Researcher: This site on acylphosphatase from Geomicrobium mixes exposed strands with a helix, and greasy side chains with charged ones. How can a nanobody cover the nonpolar patches while satisfying the polar groups between them?

The target sequence is: MRYHIVVHGAVQGVGFRQFTLQTAKKHHLSGWVRNRSDGAVEMNVQGDHSSMDSFLEEIRKGNDLSNVEDFITTKKENENDDSTFKIVY

The starting nanobody is: QVQLVESGGGLVQPGGSLRLSCVASGFTFSDYQMNWFRQAPGKEREFVAGVSSGGDLTYYADSVKGRFTVSRDDAKNTVYLQMNSLKPEDTGVYYCKRPSADPGKSLWGQGTQVTVSS

Predicted structure:
């Protein structure tokens, strides 16, 4: 399963992209994460259902310095899985 | 024409149950994730639960996990929140929300009051 995810809140400048990267690798998910110009963080994440479920639970909680106020998931078609997760600028 | 209308709130005793409904109109409901929020007196709105488009993923705040169940019925354009083992701390106005990747375009319902008191 593959999702595009947008996270709103106090999520930029607080290590949230690095937290997302580490969490995605922990759960063996592929994709990317980036900051948006409006202050949101957006990501694209692909993997199995149980890994996605665990990942999204952690992302909703955020890291210590962040405040996740809301998040939006949009289902996407699966892509070729290169088994990488990276921060995109 | 685009609306979210919550219902099912009320006064219940601690340990009781309620089922909230949120009926959507004016958009293709099945395309959207739906979230529940609540606001206690004197506090900010907080996330409670959410369900992905198609229902594949559900999300819960730690404070409600194991007690609340979010679900959707796309044929009825409705999202539900089953609330069991209610506590006084669950008291507040409950809102359904269609969140948006553009935060100015999120859609809120008007809310339904839940009061948990002996």
């Amino acid at each position: 399963m593959r999702y595009h995810i947008v996270v709103h809140g106090a999520v930029q400048g607080v290590g949230f992209r690095q937290f997302t990267l580490q969490t995605a690798k922990k759960h063996h998910l592929s994709g990317w994460v980036r900051n948006r110009s409006d202050g949101a963080v957006e990501m694209n994440v692909q993997g199995d259902h149980s890994s996605m479920d665990s990942f999204l639970e952690e992302i909703r909680k955020g890291n210590d310095l962040s405040n996740v106020e809301d998040f939006i998931t949009t289902k996407k078609e699966n892509e070729n899985d290169d088994s990488t997760f990276k921060i995109v600028y | 024409q685009v609306q979210l209308v919550e219902s099912g709130g009320g006064l219940v005793q601690p340990g009781g149950s309620l089922r909230l409904s949120c009926v959507a109109s004016g958009f293709t409901f099945s395309d959207y994730q739906m979230n529940w929020f609540r606001q206690a007196p004197g506090k900010e709105r907080e996330f409670v639960a959410g369900v992905s488009s198609g229902g594949d993923l559900t999300y819960y705040a730690d404070s409600v996990k194991g007690r609340f169940t979010v679900s959707r019925d796309d044929a009825k354009n409705t999202v539900y929140l089953q609330m069991n083992s209610l506590k006084p701390e669950d008291t507040g106005v409950y809102y359904c929300k269609r969140p948006s990747a553009d935060p100015g375009k999120s859609l809120w319902g008007q809310g339904t009051q839940v009061t948990v008191s002996s």

Modeller: All the structures and outcomes here are model predictions, and none comes from an experiment. Numbering runs sequentially along each chain, without an antibody scheme. Mutations are always in the binder, and each design is compared with the parent sequence, the best one so far.

Researcher: Take Y59F with K97P. In CDR2, Y59 lies against target L56 and F71 and hydrogen-bonds to T73. In CDR3, K97 forms a salt bridge with target D70.

Modeller: The pair is predicted to bind far worse, with no reliable placement on the target. Phenylalanine lacks the hydroxyl and proline lacks the charge, so either loss could be responsible.

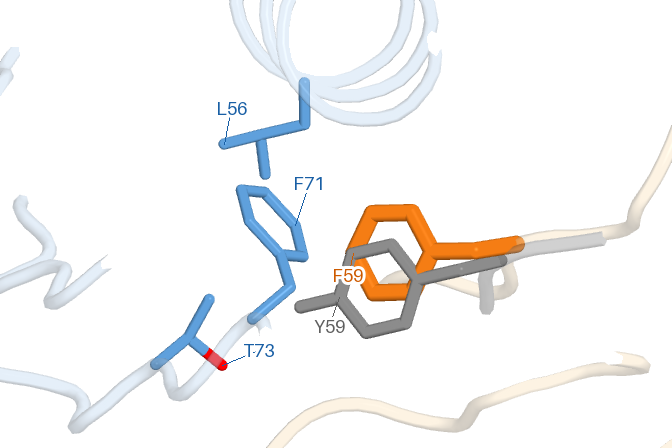
Y59F beside target L56, F71 and T73, with the old side chain gray, the new one orange and target residues blue. These views use one predicted model apiece and draw its polar contacts as dashes; the discussion ignores those that don't recur across predictions.

Researcher: What about P99L? This CDR3 proline rests on target I72.

Modeller: Predicted affinity increases, and P99L enters the parent sequence. Leucine touches both I72 and D70, probably covering more of that strand. Binder D56 gains a hydrogen bond to target Y3, and binder L57 reaches target L56 and T73. That apparently outweighs losing a hydrogen bond from binder Q33 to T73 and the contacts of binder N35 and F37 with D70.

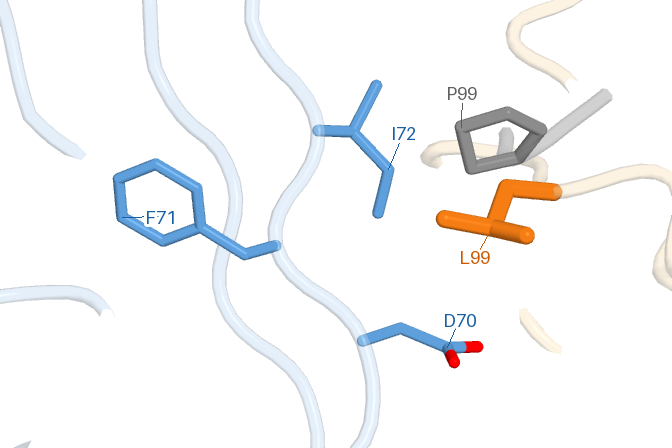
P99L with target D70, F71 and I72.

Researcher: And D56P with P103F? D56 in CDR2 has that bond to target Y3, while P103 in CDR3 leans on target H8.

Modeller: This is computed to be unfavorable. F103 keeps H8 and adds target D38, but P56 makes no lasting contact. The missing bond to Y3 may cost more than the aromatic ring supplies.

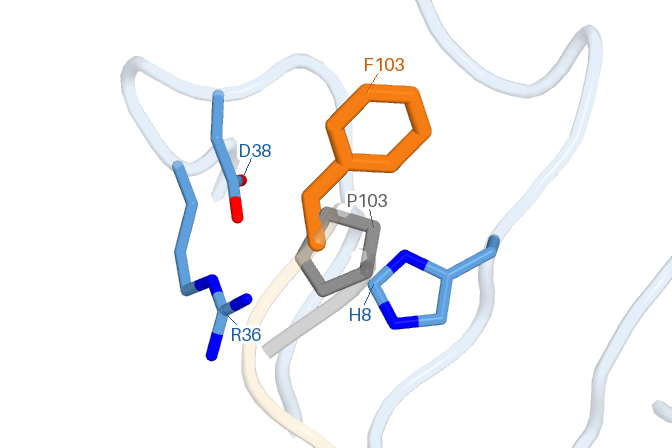
P103F with target H8, R36 and D38.

Researcher: S100 in CDR3 hydrogen-bonds to target H8 through its backbone. How does S100D fare?

Modeller: It is predicted to be strongly deleterious, leaving the binding position uncertain. Aspartate has the same backbone groups, so its side chain may disturb the loop shape that presents them.

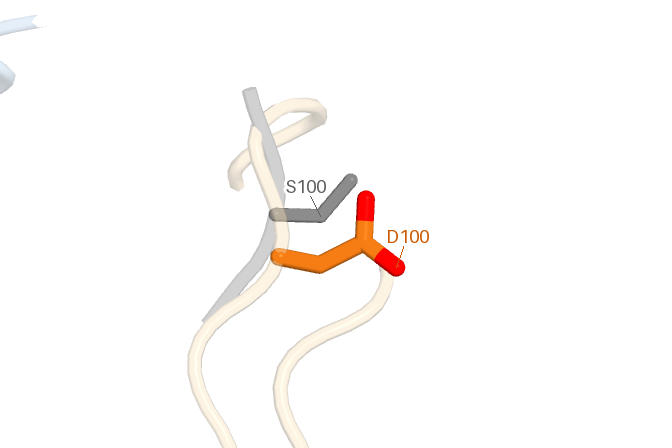
S100D, with no target residue near enough to be drawn.

Researcher: Consider S52Y with Y59K. S52 in CDR2 only grazes target T73. Y59 now sits against target R60, F71 and T73, hydrogen-bonding to the threonine.

Modeller: Predicted affinity decreases sharply, and no dependable complex emerges. Tyrosine may crowd position 52, while lysine removes a ring and puts positive charge near R60. The two effects cannot be separated.

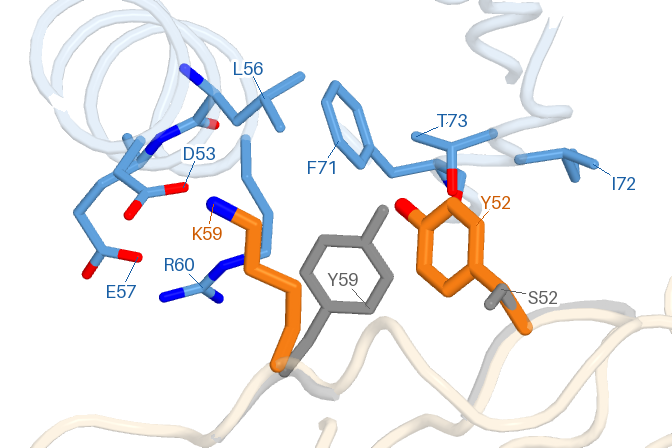
Y59K and S52Y laid onto the parent's pose, near target L56, R60, F71 and T73.

Researcher: Suppose Y59K comes with S100D, changing both the ring on target F71 and the serine bonded to target H8?

Modeller: The design is predicted to bind far worse, again without a trustworthy arrangement. S100D does that alone, so this says little about lysine.

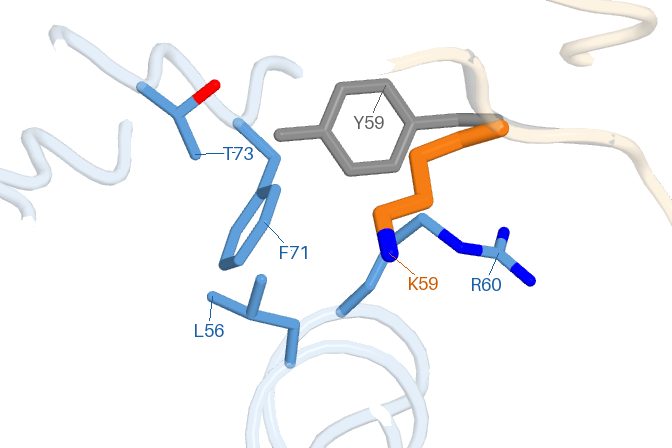
Y59K laid onto the parent's pose, with target L56, R60, F71 and T73.

Researcher: S100Q and P103I replace two CDR3 residues that meet target H8, by a backbone bond and by packing respectively. What happens?

Modeller: Together they are computed to be highly unfavorable, and the binder's location is unresolved. Enlarging the serine while removing proline's rigidity may distort the loop.

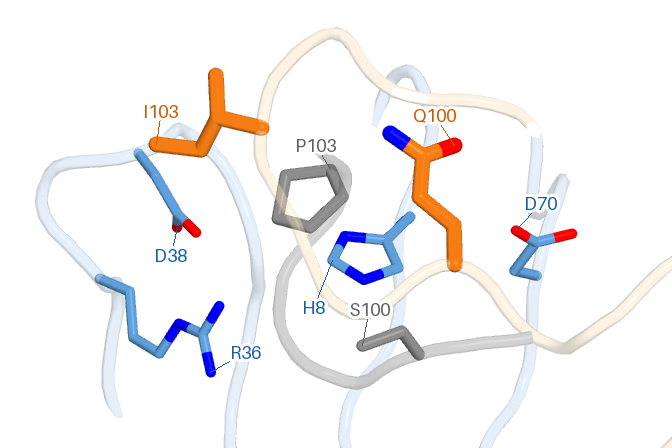
P103I and S100Q laid onto the parent's pose, with target H8, R36, D38 and D70.

Researcher: How about D56T with S100I, at the residues hydrogen-bonded to target Y3 and H8 respectively?

Modeller: There is a large decrease in predicted affinity, with no convincing docking. Branched isoleucine may suit the loop poorly, though threonine could contribute too.

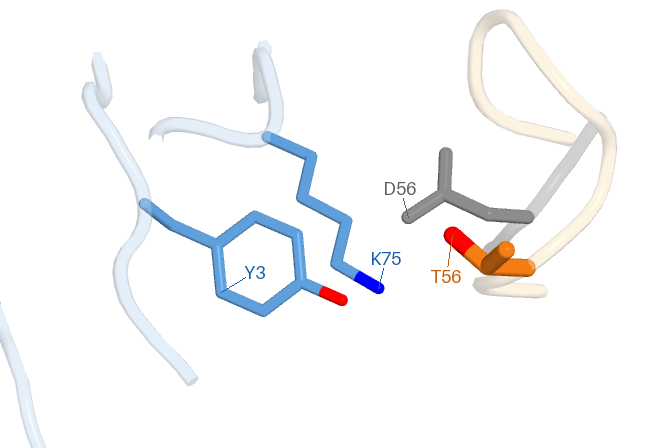
D56T with target Y3 and K75.

Researcher: Within CDR2, what do S52G and D56N do? The serine brushes target T73, and the aspartate bonds to target Y3.

Modeller: They are predicted to be strongly deleterious, and no clear binding mode remains. Glycine may loosen the loop, and asparagine removes a negative charge near target K75, but neither is isolated here.

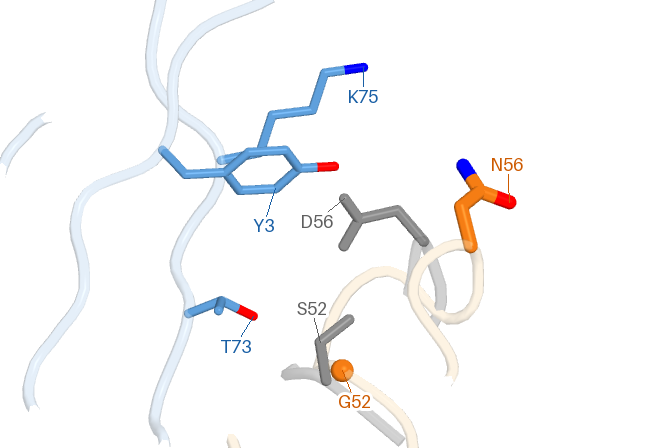
D56N and S52G with target Y3, T73 and K75.

Researcher: Take S52N with A101T. S52 has only that light touch on target T73. A101 in CDR3 contacts target V6, and its backbone hydrogen-bonds to target H8 and R36.

Modeller: This design is predicted to bind far better, and both mutations join P99L in the parent sequence. N52 hydrogen-bonds to T73, plausibly because its amide reaches farther than serine's hydroxyl. T101 keeps V6 and the backbone bond to R36, though not the one to H8. Binder Q33 also settles against target I72, and binder D56 against Y3. The new bond is an attractive explanation, but the credit belongs to the pair.

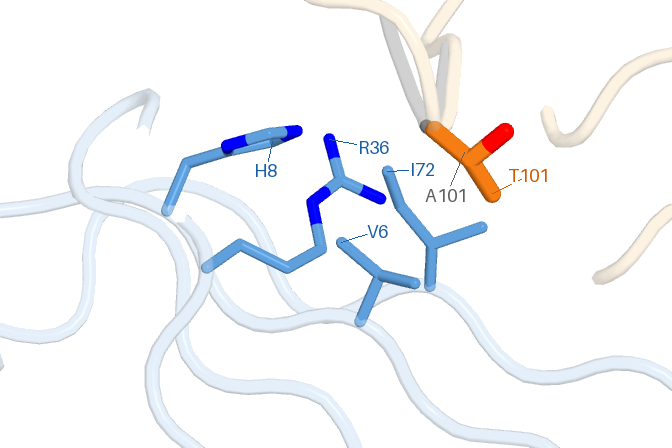
A101T with target V6, H8, R36 and I72.

Researcher: L99 covers target D70 and I72. What does L99Y do there?

Modeller: Predicted affinity decreases steeply, and the complex is poorly defined. A long, rigid aromatic side chain probably cannot fit where leucine does.

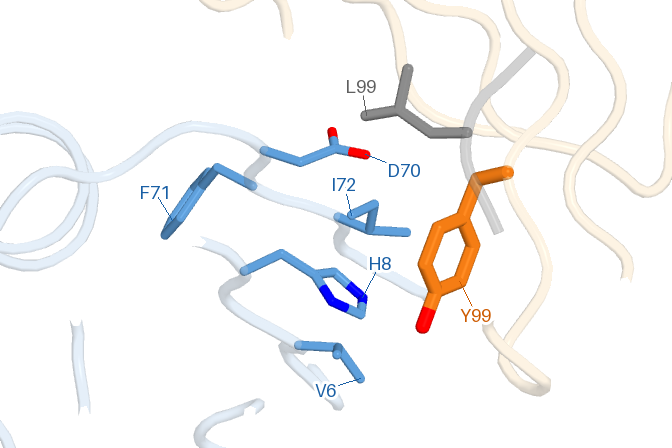
L99Y with target V6, H8, D70, F71 and I72.

Researcher: And N52L with L99M, replacing the amide bonded to target T73 and the leucine on target D70 and I72?

Modeller: The combination is computed to be very unfavorable, and the binder shifts. L52 touches target Y3, L56 and T73 but cannot make the side-chain hydrogen bond, while M99 retains only I72. Binder Q33, F47 and S53 gain contacts, but binder D56 loses Y3 and K75. The added packing seems a poor exchange for those polar links.

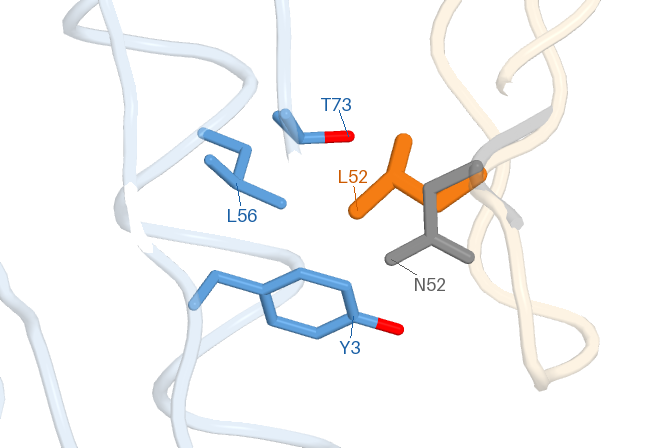
N52L, with the old binder laid onto the new pose, near target Y3, L56 and T73.

Researcher: T101 contacts target V6 and bonds to target R36 through its backbone. What about T101I?

Modeller: It is predicted to be neutral, so the parent sequence keeps threonine. Isoleucine preserves both interactions, suggesting that the hydroxyl is dispensable.

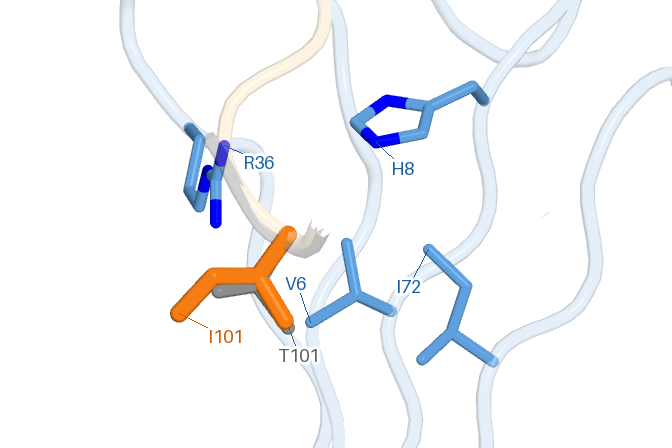
T101I with target V6, H8, R36 and I72.

Researcher: D56 now lies against target Y3 and K75 and hydrogen-bonds to Y3. How does D56V compare?

Modeller: Valine is predicted to bind worse. It still touches both residues, but the hydrogen bond goes, as does binder Q33's contact with target I72. Packing alone apparently cannot replace a carboxylate beside a tyrosine and a lysine.

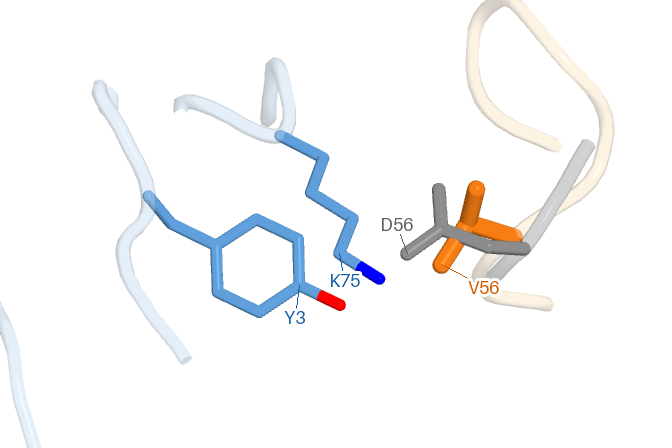
D56V with target Y3 and K75.

Researcher: Consider D56E with L99G, changing the aspartate on target Y3 and K75 and the leucine on target D70 and I72.

Modeller: These are predicted to be strongly deleterious. E56 scarcely reaches its partners, and G99 hardly meets I72. Binder N35 regains its bond to D70, but binder N52 and L57 lose T73. Glutamate may be too long despite keeping the charge, and glycine leaves no side chain to pack.

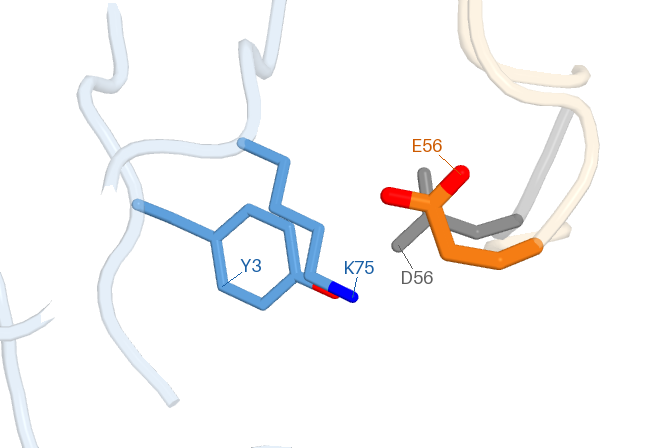
D56E with target Y3 and K75.

Researcher: What if S100, with its backbone bond to target H8, changes through S100L alone?

Modeller: Predicted affinity decreases. Leucine only skims target H8 and I72, and the backbone bond disappears. As with the other replacements here, a larger side chain may unsettle the loop.

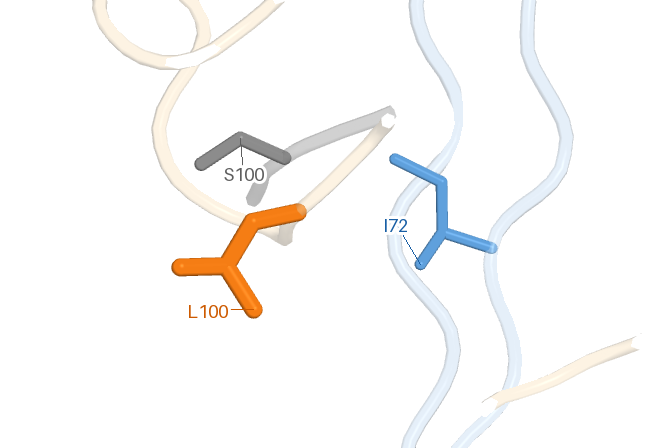
S100L with target I72.

Researcher: N52 hydrogen-bonds to target T73. What is the effect of N52K?

Modeller: It is computed to be highly unfavorable, with no credible bound position. Lysine can donate hydrogen bonds, but its length and charge probably suit this spot less than a compact amide.

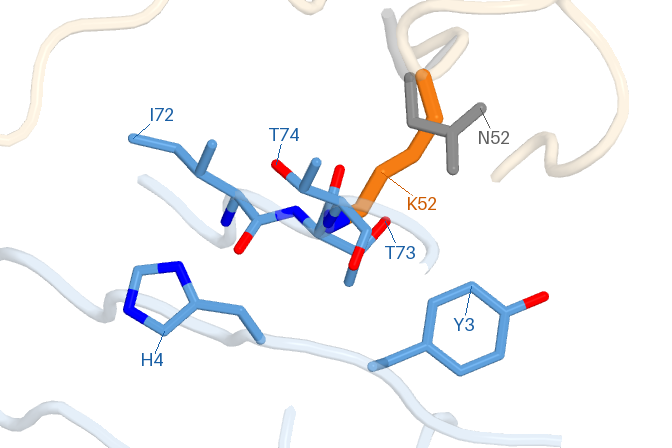
N52K laid onto the parent's pose, with target Y3, I72 and T73.

Researcher: Take D56T with L57M. D56 engages target Y3 and K75, and its CDR2 neighbor L57 nestles against target Y3, L56 and T73.

Modeller: The design is predicted to bind worse. T56 keeps the hydrogen bond to Y3 and touches K75, but loses its packing against Y3. M57 loses T73. The cost may lie in the looser fit or the missing charge.

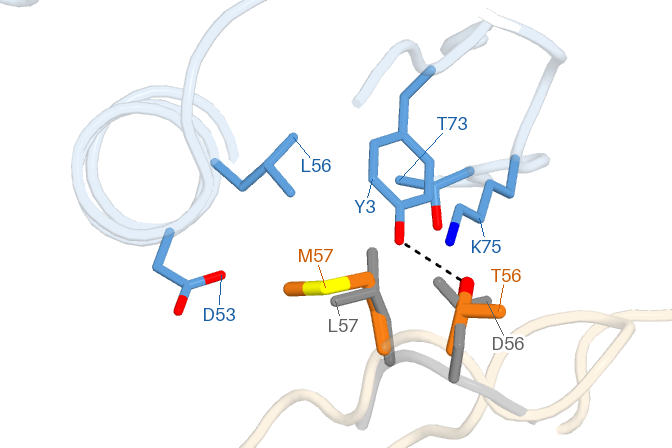
L57M and D56T with target Y3, L56, T73 and K75.

Researcher: And D56N with D102Y? D56 bonds to target Y3 and touches K75, while D102 in CDR3 makes only glancing contact with target R36.

Modeller: This pair is predicted to bind far worse, and the binder moves. Y102 lies against R36, and N56 keeps only the bond to Y3. Binder L57 and Y59 lose their packing on target T73, and binder Y60 loses its backbone bond to target R60. Removing two negative charges near basic target residues may contribute.

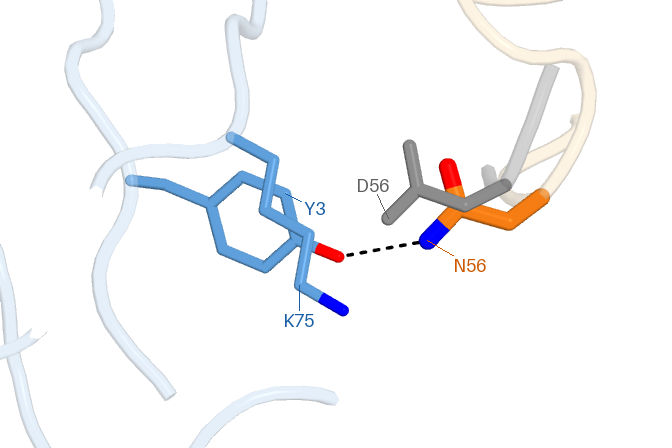
D56N with target Y3 and K75.

Researcher: Which design comes out best overall?

Modeller: The one carrying S52N, P99L and A101T. It is predicted to bind far better than the start, with a confidently modelled interface.

Its sequence is: QVQLVESGGGLVQPGGSLRLSCVASGFTFSDYQMNWFRQAPGKEREFVAGVNSGGDLTYYADSVKGRFTVSRDDAKNTVYLQMNSLKPEDTGVYYCKRLSTDPGKSLWGQGTQVTVSS

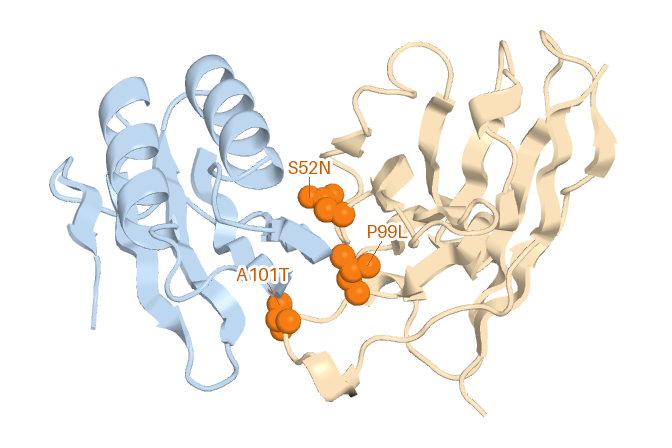
The final complex, with the target pale blue, the binder pale orange and side chains that differ from the start as orange spheres.

Researcher: What does this target want from a binder?

Modeller: The predictions favor close packing and short polar links along the target strand from D70 to K75. On the binder, that means leucine at 99 over D70 and I72, a compact amide at 52 for T73, and aspartate at 56 beside Y3 and K75. In CDR3, they favor serine at 100, whose backbone meets H8, and accept threonine or isoleucine at 101 against V6.

Binder L57, Y59 and P103 supply further packing, and K97 pairs with target D70, although each changes only alongside another mutation. Binder Q33 bonds to the strand's backbone, while framework Y60, D62 and K65 meet the target helix. The predictions argue against larger side chains at 100, tyrosine at 99, lysine at 52, and trading the carboxylate at 56 for nonpolar contact alone.